# Substitutions in an antibody Fv against the BRDT bromodomain

The target was the bromodomain of human bromodomain testis-specific protein (BRDT).

Target sequence: RLTNQLQYLQKVVLKDLWKHSFSWPFQRPVDAVKLQLPDYYTIIKNPMDLNTIKKRLENKYYAKASECIEDFNTMFSNCYLYNKPGDDIVLMAQALEKLFMQKLSQM

Starting Fv, with its heavy chain (HC) and light chain (LC) each numbered sequentially: VH: QITLKESGPTLVKPTQTLTLTCTVSGFSLRIRGVHWIRQPPGKALEWLGVILLTGYTKYNAAFMSRLTITKDNSKNQVVLTMNNMDPVDTATYYCARMNYILMAFDYWGQGTLVTVSS VL: DIQMTQSPSSLSASVGDRVTITCKASQDISSYLAWYQQKPGKAPKLLIYDASSRYTGVPDRFSGSGYGTDFTFTISSLQPEDIATYFCQQQAGLPITFGQGTKLEIK

The two are predicted to dock like this:
């Protein structure tokens, strides 16, 4: 069962992030084989992406909003951990995180 | 000094494959992505797609069936391949760098005119 | 796709005139709009980003305003070197889309 906060995370936050022009690299799990990133899963212990969050919301996986918020934060933190400051992908994640925090403050 | 420069053929026959190379200087393709944008004569610019530092690509759906963007980080080159060229594909082709803080293209190549005709 | 409709398509003005060009988005793009200047045979140059912020080195006579769907670009006092085509670009969603341009000429 979705709470009002989980409905907001699904219908507002995820929707707005998904529509953002910088979100496309985060809309699928990282494919470490295709991208030839052999160290990815050594460094990133808890992979996360927008499609996984979307499916978890649709399937009512989360008991409370804080669990969903943790998955968003894991997705951003993974990007910052694996990549270097100033990389385009990090700048894109920072823009998405800013939008995420703005929408979250309205919850 | 940041530069991008497009190179390749200026004339292509209908049905042939276009291959254009963008050579970059002053920044690393290991850090920055490159976009391809074209402008048909007298018409609006059209975004074709992007290759990110990671190698991920995103294409405009209108072109994705015949468009491929690849790169070679060590050569500082990004390559656009577009199959099955048609006279409507006549345009000036640009490579450009997105500034993701400004959300705008801050550096452009000079462009190369590609004419598609018999 | 987000359609950008620009008006007028061409404009004649005298040196010293105030010039106004508009851009309308087919859906809400917040402030995610840039303006470019393009001279014949040349690549576009960025003038305005984030709807109203001037890019480095851009003269004060160039300005932008707007939010949501309706945007305005202004040259406060037209100079001879401002003869060019001007166009907008949205960055709210993919594909990135551009206005058709306004060709600015001197009377």
């Amino acid at each position: 069962r979705l709470t009002n906060q989980l409905q907001y995370l699904q219908k507002v936050v995820l929707k707005d992030l998904w529509k953002h022009s910088f979100s496309w690299p985060f809309q699928r799990p990282v494919d470490a084989v295709k991208l030839q990133l052999p160290d990815y899963y050594t460094i990133i212990k808890n992979p996360m992406d927008l499609n996984t969050i979307k499916k978890r919301l649709e399937n009512k996986y989360y008991a409370k909003a804080s669990e969903c918020i943790e998955d968003f934060n894991t997705m951003f933190s993974n990007c910052y951990l694996y990549n270097k400051p100033g990389d385009d992908i990090v700048l894109m994640a920072q823009a998405l995180e800013k939008l995420f925090m703005q929408k979250l403050s309205q919850m | 000094q940041i530069t991008l420069k497009e190179s390749g053929p200026t004339l292509v026959k209908p049905t042939q494959t276009l291959t254009l190379t963008c050579t970059v200087s002053g920044f690393s393709l290991r850090i920055r992505g490159v976009h391809w944008i074209r402008q048909p004569p007298g018409k609006a610019l059209e975004w074709l797609g992007v290759i990110l530092l990671t190698g991920y690509t995103k294409y405009n759906a209108a072109f994705m069936s015949r468009l491929t963007i690849t790169k070679d980080n060590s050569k500082n080159q990004v390559v656009l391949t577009m199959n099955n060229m048609d006279p409507v594909d006549t345009a000036t082709y640009y490579c450009a760098r997105m500034n993701y803080i400004l959300m705008a293209f801050d550096y452009w190549g000079q462009g190369t005119l590609v004419t598609v005709s018999s | 796709d987000i359609q950008m409709t620009q008006s007028p398509s061409s404009l004649s003005a005298s040196v010293g005139d105030r010039v106004t060009i508009t851009c309308k988005a087919s859906q809400d793009i917040s402030s995610y709009l840039a303006w470019y200047q393009q001279k014949p045979g040349k690549a576009p140059k960025l003038l305005i980003y984030d709807a109203s912020s001037r890019y480095t080195g851009v003269p004060d006579r160039f300005s932008g305003s707007g939010y949501g769907t309706d945007f305005t670009f202004t040259i406060s006092s037209l100079q001879p070197e401002d003869i060019a085509t001007y166009f907008c670009q949205q960055q709210a969603g993919l594909p990135i889309t551009f206005g058709q341009g306004t060709k600015l000429e001197i009377k």

Every structure and effect described here was predicted, and none came from a measurement.

## Step 1: HC T57F

Replacing HC T57 in CDR-H2 with phenylalanine was expected to reduce affinity, so the starting design remained the incumbent, the best design so far. The threonine had only grazed target W24, and the much larger ring did no more than graze target W24 and K34.

Elsewhere, HC R32 lost its salt bridge and packing with target D88, while HC L52 and L53 gained contacts with that aspartate. HC Y56 took over from HC L52 against target P25. These mixed changes did not clearly explain the setback.

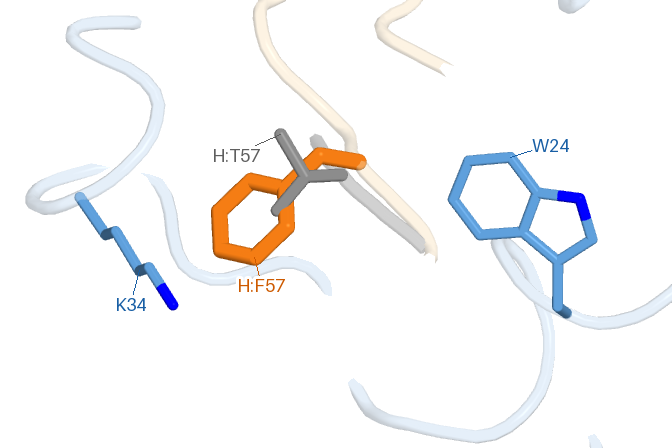
HC T57F with target W24 and K34, showing the old side chain in gray, the new one in orange and target residues in blue. The close-ups each come from a single predicted structure, whose polar contacts are dashed; the text counts only contacts that most of the models share.

## Step 2: HC Y100P

HC Y100P, in CDR-H3, was far inferior to the incumbent by the score and was dropped. The tyrosine had rested against target F22, D88, L91 and M92. Proline kept the hydrophobic partners but no longer reached D88.

Among other shifts, HC R30 came close to the like charge of target K84, and HC Y56 lost its hydrogen bond to the backbone of target D31. Proline is short and restricts the backbone, so reduced reach and an altered loop shape were both plausible causes.

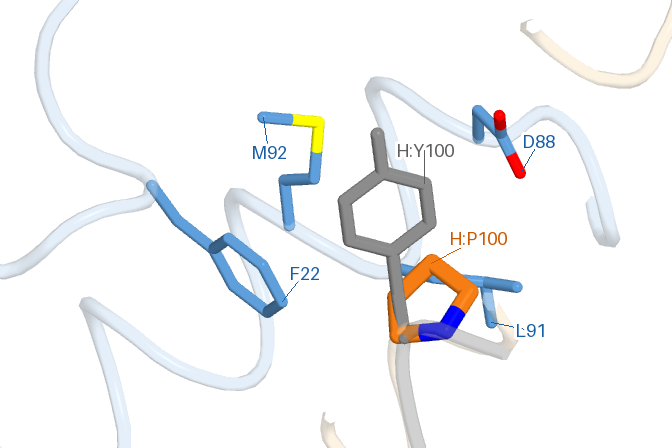
HC Y100P with target F22, D88, L91 and M92.

## Step 3: HC T54M

Predicted affinity was essentially unchanged by HC T54M in CDR-H2, and the incumbent stayed. Threonine had made only glancing contact with target L35, whereas the longer methionine packed against target Y82.

HC Y56 gained contact with target P25 but lost its hydrogen bond to target D31. At target D88, the backbone hydrogen bond from HC I31 and the packing from HC R32 both disappeared. The gains and losses may have cancelled.

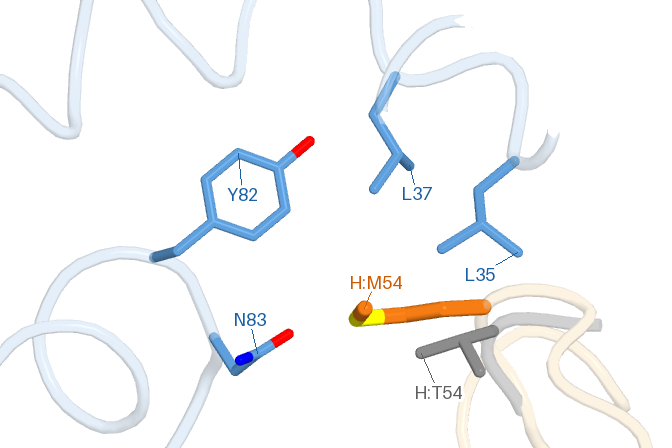
HC T54M with target L35, L37, Y82 and N83.

## Step 4: LC G93Y

LC G93Y, in CDR-L3, was expected to enhance affinity slightly, and this variant became the incumbent. Glycine, which has no side chain, had scarcely reached target K19 and S21. Tyrosine packed against K19, and no other contact changed.

An aromatic ring can lie along the hydrocarbon part of a lysine side chain. A little extra buried surface of this kind probably accounted for the small gain.

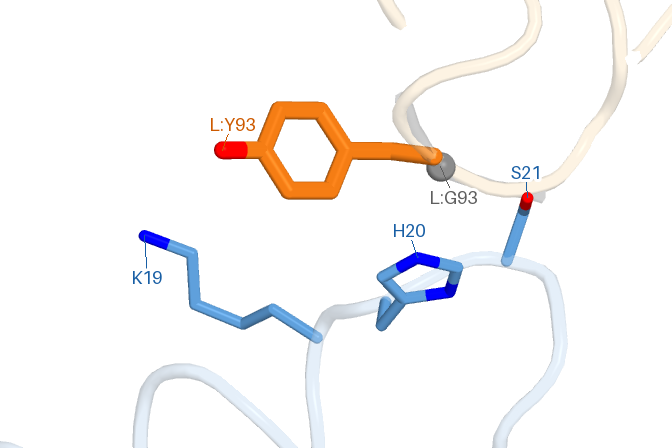
LC G93Y with target K19, H20 and S21.

## Step 5: HC Y100M

With methionine in place of HC Y100, the design was level with the incumbent by the score, so tyrosine was retained. Methionine covered the same target residues: F22, D88, L91 and M92. Nearby, HC M98 replaced LC Q91 in packing against target F22.

Taken with the proline result, this suggested that the position needed a sizeable, largely nonpolar side chain on an ordinary backbone. The ring and hydroxyl of tyrosine appeared dispensable.

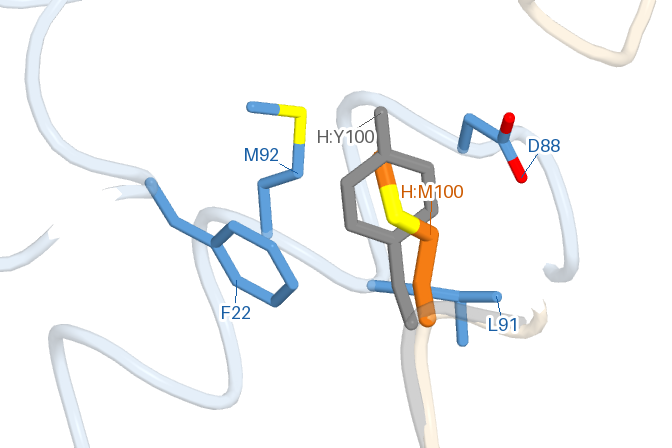
HC Y100M with target F22, D88, L91 and M92.

## Step 6: HC I31Y

The CDR-H1 substitution HC I31Y was expected neither to help nor to hurt, and it was not kept. Both isoleucine and tyrosine formed a hydrogen bond from their own backbone to that of target D88. A contact made through main-chain atoms can survive a large change of side chain, which likely explained the tolerance here.

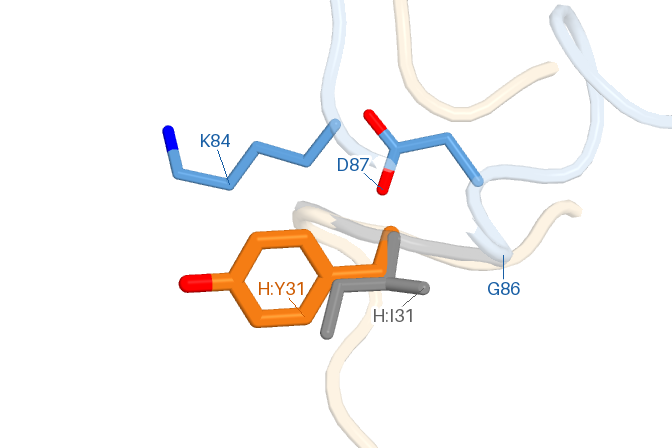
HC I31Y with target K84, G86 and D87.

## Step 7: HC Y56M

Changing HC Y56 in CDR-H2 to methionine gave a design that was superior by the score. It became the incumbent, with LC G93Y carried along. Tyrosine had packed against target W24, P25 and L35 and had hydrogen-bonded to the backbone of target D31. Methionine preserved the packing and gave up the hydrogen bond.

No added contact explained the gain. One possibility was that a flexible, nonpolar chain fitted this hydrophobic patch better than a rigid ring. A hydrogen bond can also be worth little when its partners must shed water to form it.

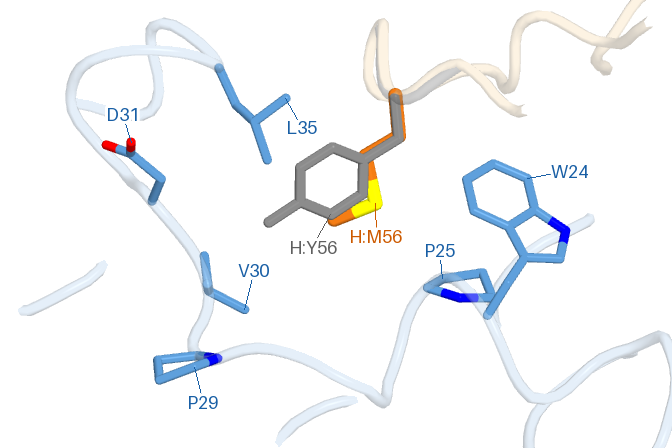
HC Y56M with target W24, P25, P29, V30, D31 and L35.

## Step 8: LC Y93D

Aspartate in place of LC Y93 was expected to hurt, and the tyrosine stayed. Packing against target K19 dwindled to marginal contact with target K19 and S21. The neighbouring LC A92 also lost its backbone hydrogen bond with S21.

A negative charge near a lysine might look attractive, but no salt bridge appeared in the model. As the comparison with glycine had suggested, this position seemed to benefit from a side chain large enough to lie against the lysine.

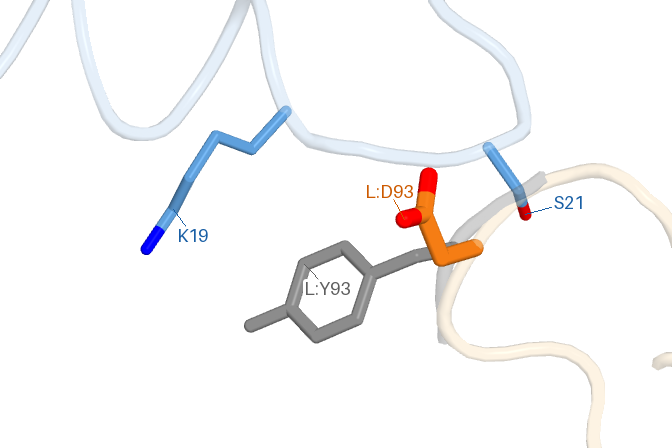
LC Y93D with target K19 and S21.

## Step 9: HC M56F

HC M56F was expected to reduce affinity sharply and was rejected. Phenylalanine kept methionine's contacts with target W24, P25 and L35 and added target R28, while HC L53 lost its packing against target D88.

Touching more of the target therefore did not ensure a better design. The rigid ring may have shifted the way CDR-H2 sat on the surface, although the contacts alone did not explain so large a penalty.

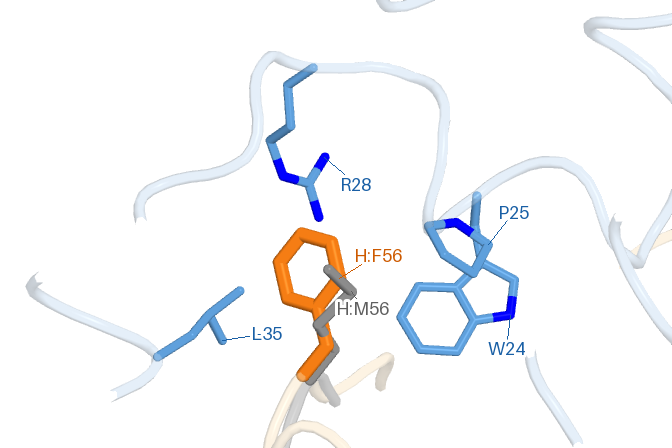
HC M56F with target W24, P25, R28 and L35.

## Step 10: HC M56W

Tryptophan at the same position, HC M56W, was inferior by the score, leaving methionine in place. The indole met the same target residues, W24, P25 and L35, and HC L53 again lost its packing with target D88.

Tyrosine, phenylalanine and tryptophan had now all ranked below methionine. Because the bulky tryptophan cost less than phenylalanine, shape and flexibility seemed a better explanation than size alone.

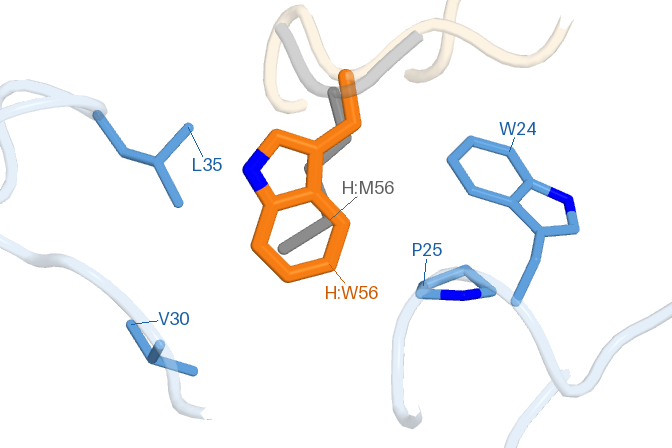
HC M56W with target W24, P25, V30 and L35.

## Step 11: HC L53S

In CDR-H2, HC L53S was expected to enhance affinity, and it joined LC G93Y and HC Y56M in a new incumbent. Leucine had lain against target D87, D88 and I89, placing a nonpolar group beside acidic residues. Serine instead hydrogen-bonded to D88 through both its backbone and its side chain.

Around it, HC L52 gained packing with target D88 and HC T54 with target I89, while HC R32 lost its salt bridge and packing with D88. The small hydroxyl-bearing residue probably suited the aspartate better and let its neighbours settle closer, outweighing the lost ion pair.

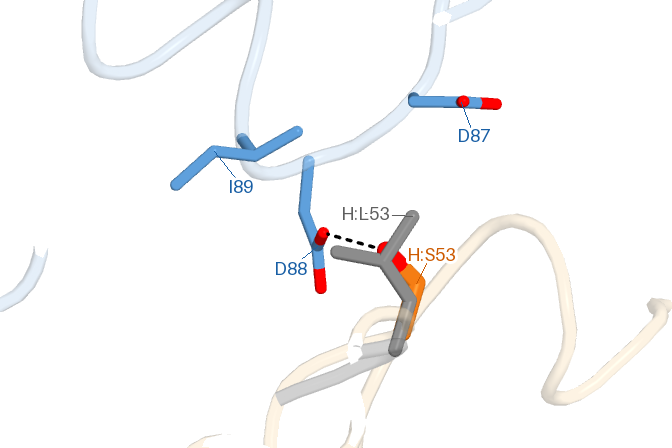
HC L53S with target D87, D88 and I89.

## Step 12: LC Q91S

Shortening LC Q91 in CDR-L3 to serine made no appreciable difference by the score, so the incumbent stood. Either residue used its backbone to hydrogen-bond to target S21, which suggested that the glutamine side chain contributed little. HC R32 regained packing against target D88 without evident benefit.

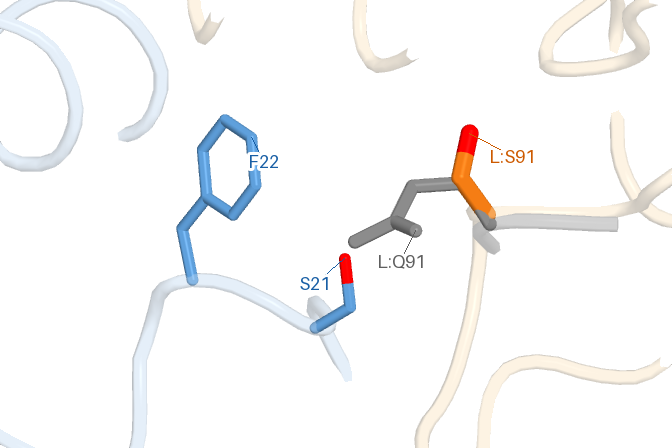
LC Q91S with target S21 and F22.

## Step 13: HC M56W alongside HC S53

Repeated in the incumbent that now carried HC S53, HC M56W was again expected to hurt and was discarded. Tryptophan retained target W24, P25 and L35 and extended to target V30 and I89. HC R32 also picked up packing with target D88.

The wider footprint did not explain the decline. Seeing it with either leucine or serine at HC 53 suggested that the trouble lay in the fit of the ring itself.

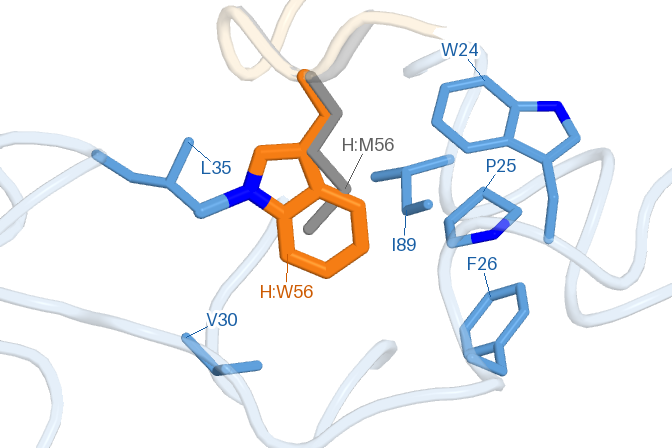
HC M56W with target W24, P25, F26, V30, L35 and I89.

## Step 14: HC T57L

No real change in affinity was expected from HC T57L, and threonine was kept. Leucine, like threonine, merely brushed target W24. Together with the poorer phenylalanine variant, this suggested a peripheral position where added hydrophobic bulk had little to grip.

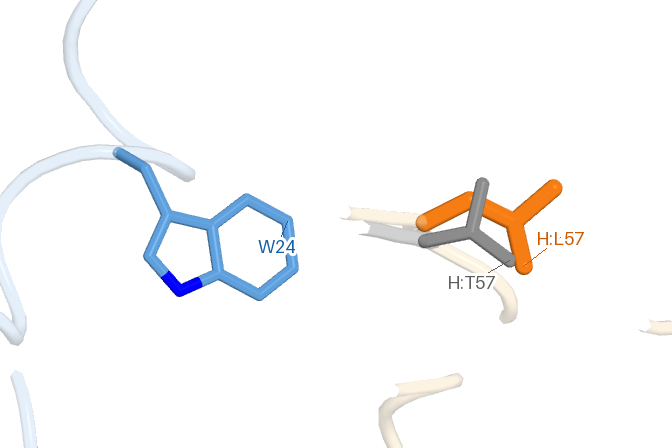
HC T57L with target W24.

## Step 15: HC R32Y

HC R32Y, in CDR-H1, was on a par with the incumbent by the score and was not adopted. Arginine had donated a hydrogen bond to the backbone of target G86. Tyrosine lost that bond and made only faint contact with target D88. With its salt bridge already gone, the arginine side chain apparently added little in this design.

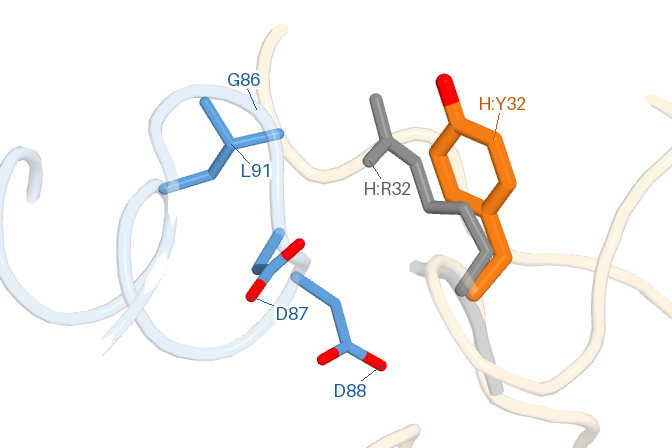
HC R32Y with target G86, D87, D88 and L91.

## Step 16: LC Q91F

Phenylalanine in place of LC Q91 was expected to leave affinity about the same, and the incumbent was retained. The backbone hydrogen bond to target S21 persisted, and the new residue packed against target S21 and F22. HC R32 gained packing with target D88, but LC A92 lost its backbone hydrogen bond with S21.

These changes may have offset one another. Since glutamine, serine and phenylalanine all fared alike, the backbone contact they shared seemed to be this position's main contribution.

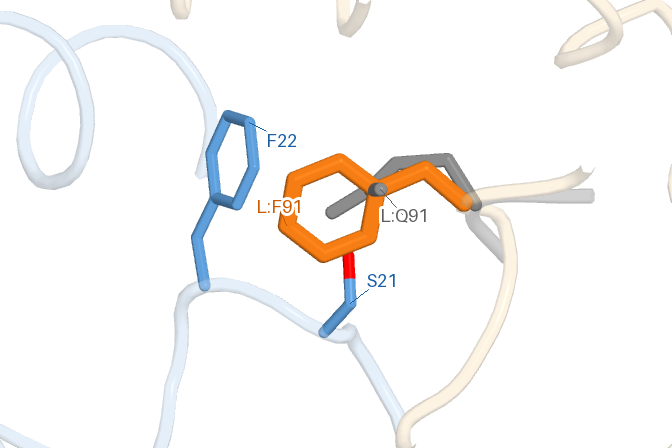
LC Q91F with target S21 and F22.

## The final design: LC G93Y, HC Y56M and HC L53S

The best design overall was the incumbent from step 11. It was far superior to the starting Fv by the score, and its interface was predicted with confidence.

Final sequence: VH: QITLKESGPTLVKPTQTLTLTCTVSGFSLRIRGVHWIRQPPGKALEWLGVILSTGMTKYNAAFMSRLTITKDNSKNQVVLTMNNMDPVDTATYYCARMNYILMAFDYWGQGTLVTVSS VL: DIQMTQSPSSLSASVGDRVTITCKASQDISSYLAWYQQKPGKAPKLLIYDASSRYTGVPDRFSGSGYGTDFTFTISSLQPEDIATYFCQQQAYLPITFGQGTKLEIK

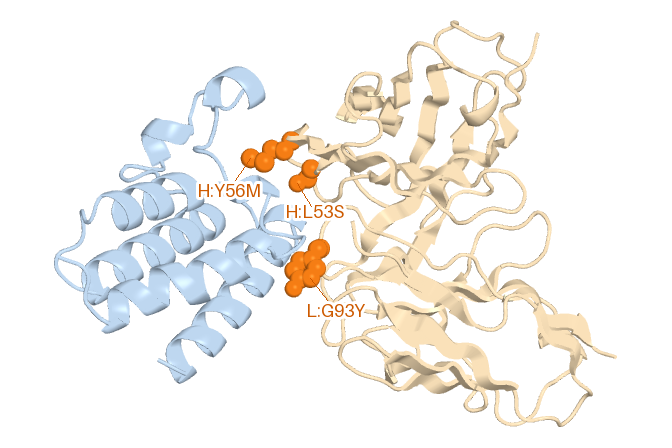
The whole final complex, with the target in pale blue, the binder in pale orange and the side chains that differ from the start as orange spheres.

## What the predictions favored against this target

On the hydrophobic patch of target W24, P25 and L35, the predictions favored a flexible, nonpolar methionine at HC 56 over every aromatic residue tried. HC V50, HC L52, HC K58 and LC L94 completed the packing around W24. Target F22, L91 and M92 were covered by CDR-H3, where tyrosine or methionine served about equally at HC 100, supported by HC I101 and M103.

At target D88, the preference was for hydrogen bonds, supplied by a small, polar serine at HC 53 and by the backbones of HC I31 and G33. The backbones of LC Q91 and A92 similarly held target S21, while tyrosine at LC 93 offered a slight predicted advantage against target K19. The replacements tried at HC 31, HC 32, HC 54 and LC 91 made little difference.

The choices to avoid, by these predictions, were above all proline at HC 100 and phenylalanine at HC 56, followed by tryptophan or tyrosine at HC 56, leucine at HC 53, phenylalanine at HC 57 and aspartate at LC 93.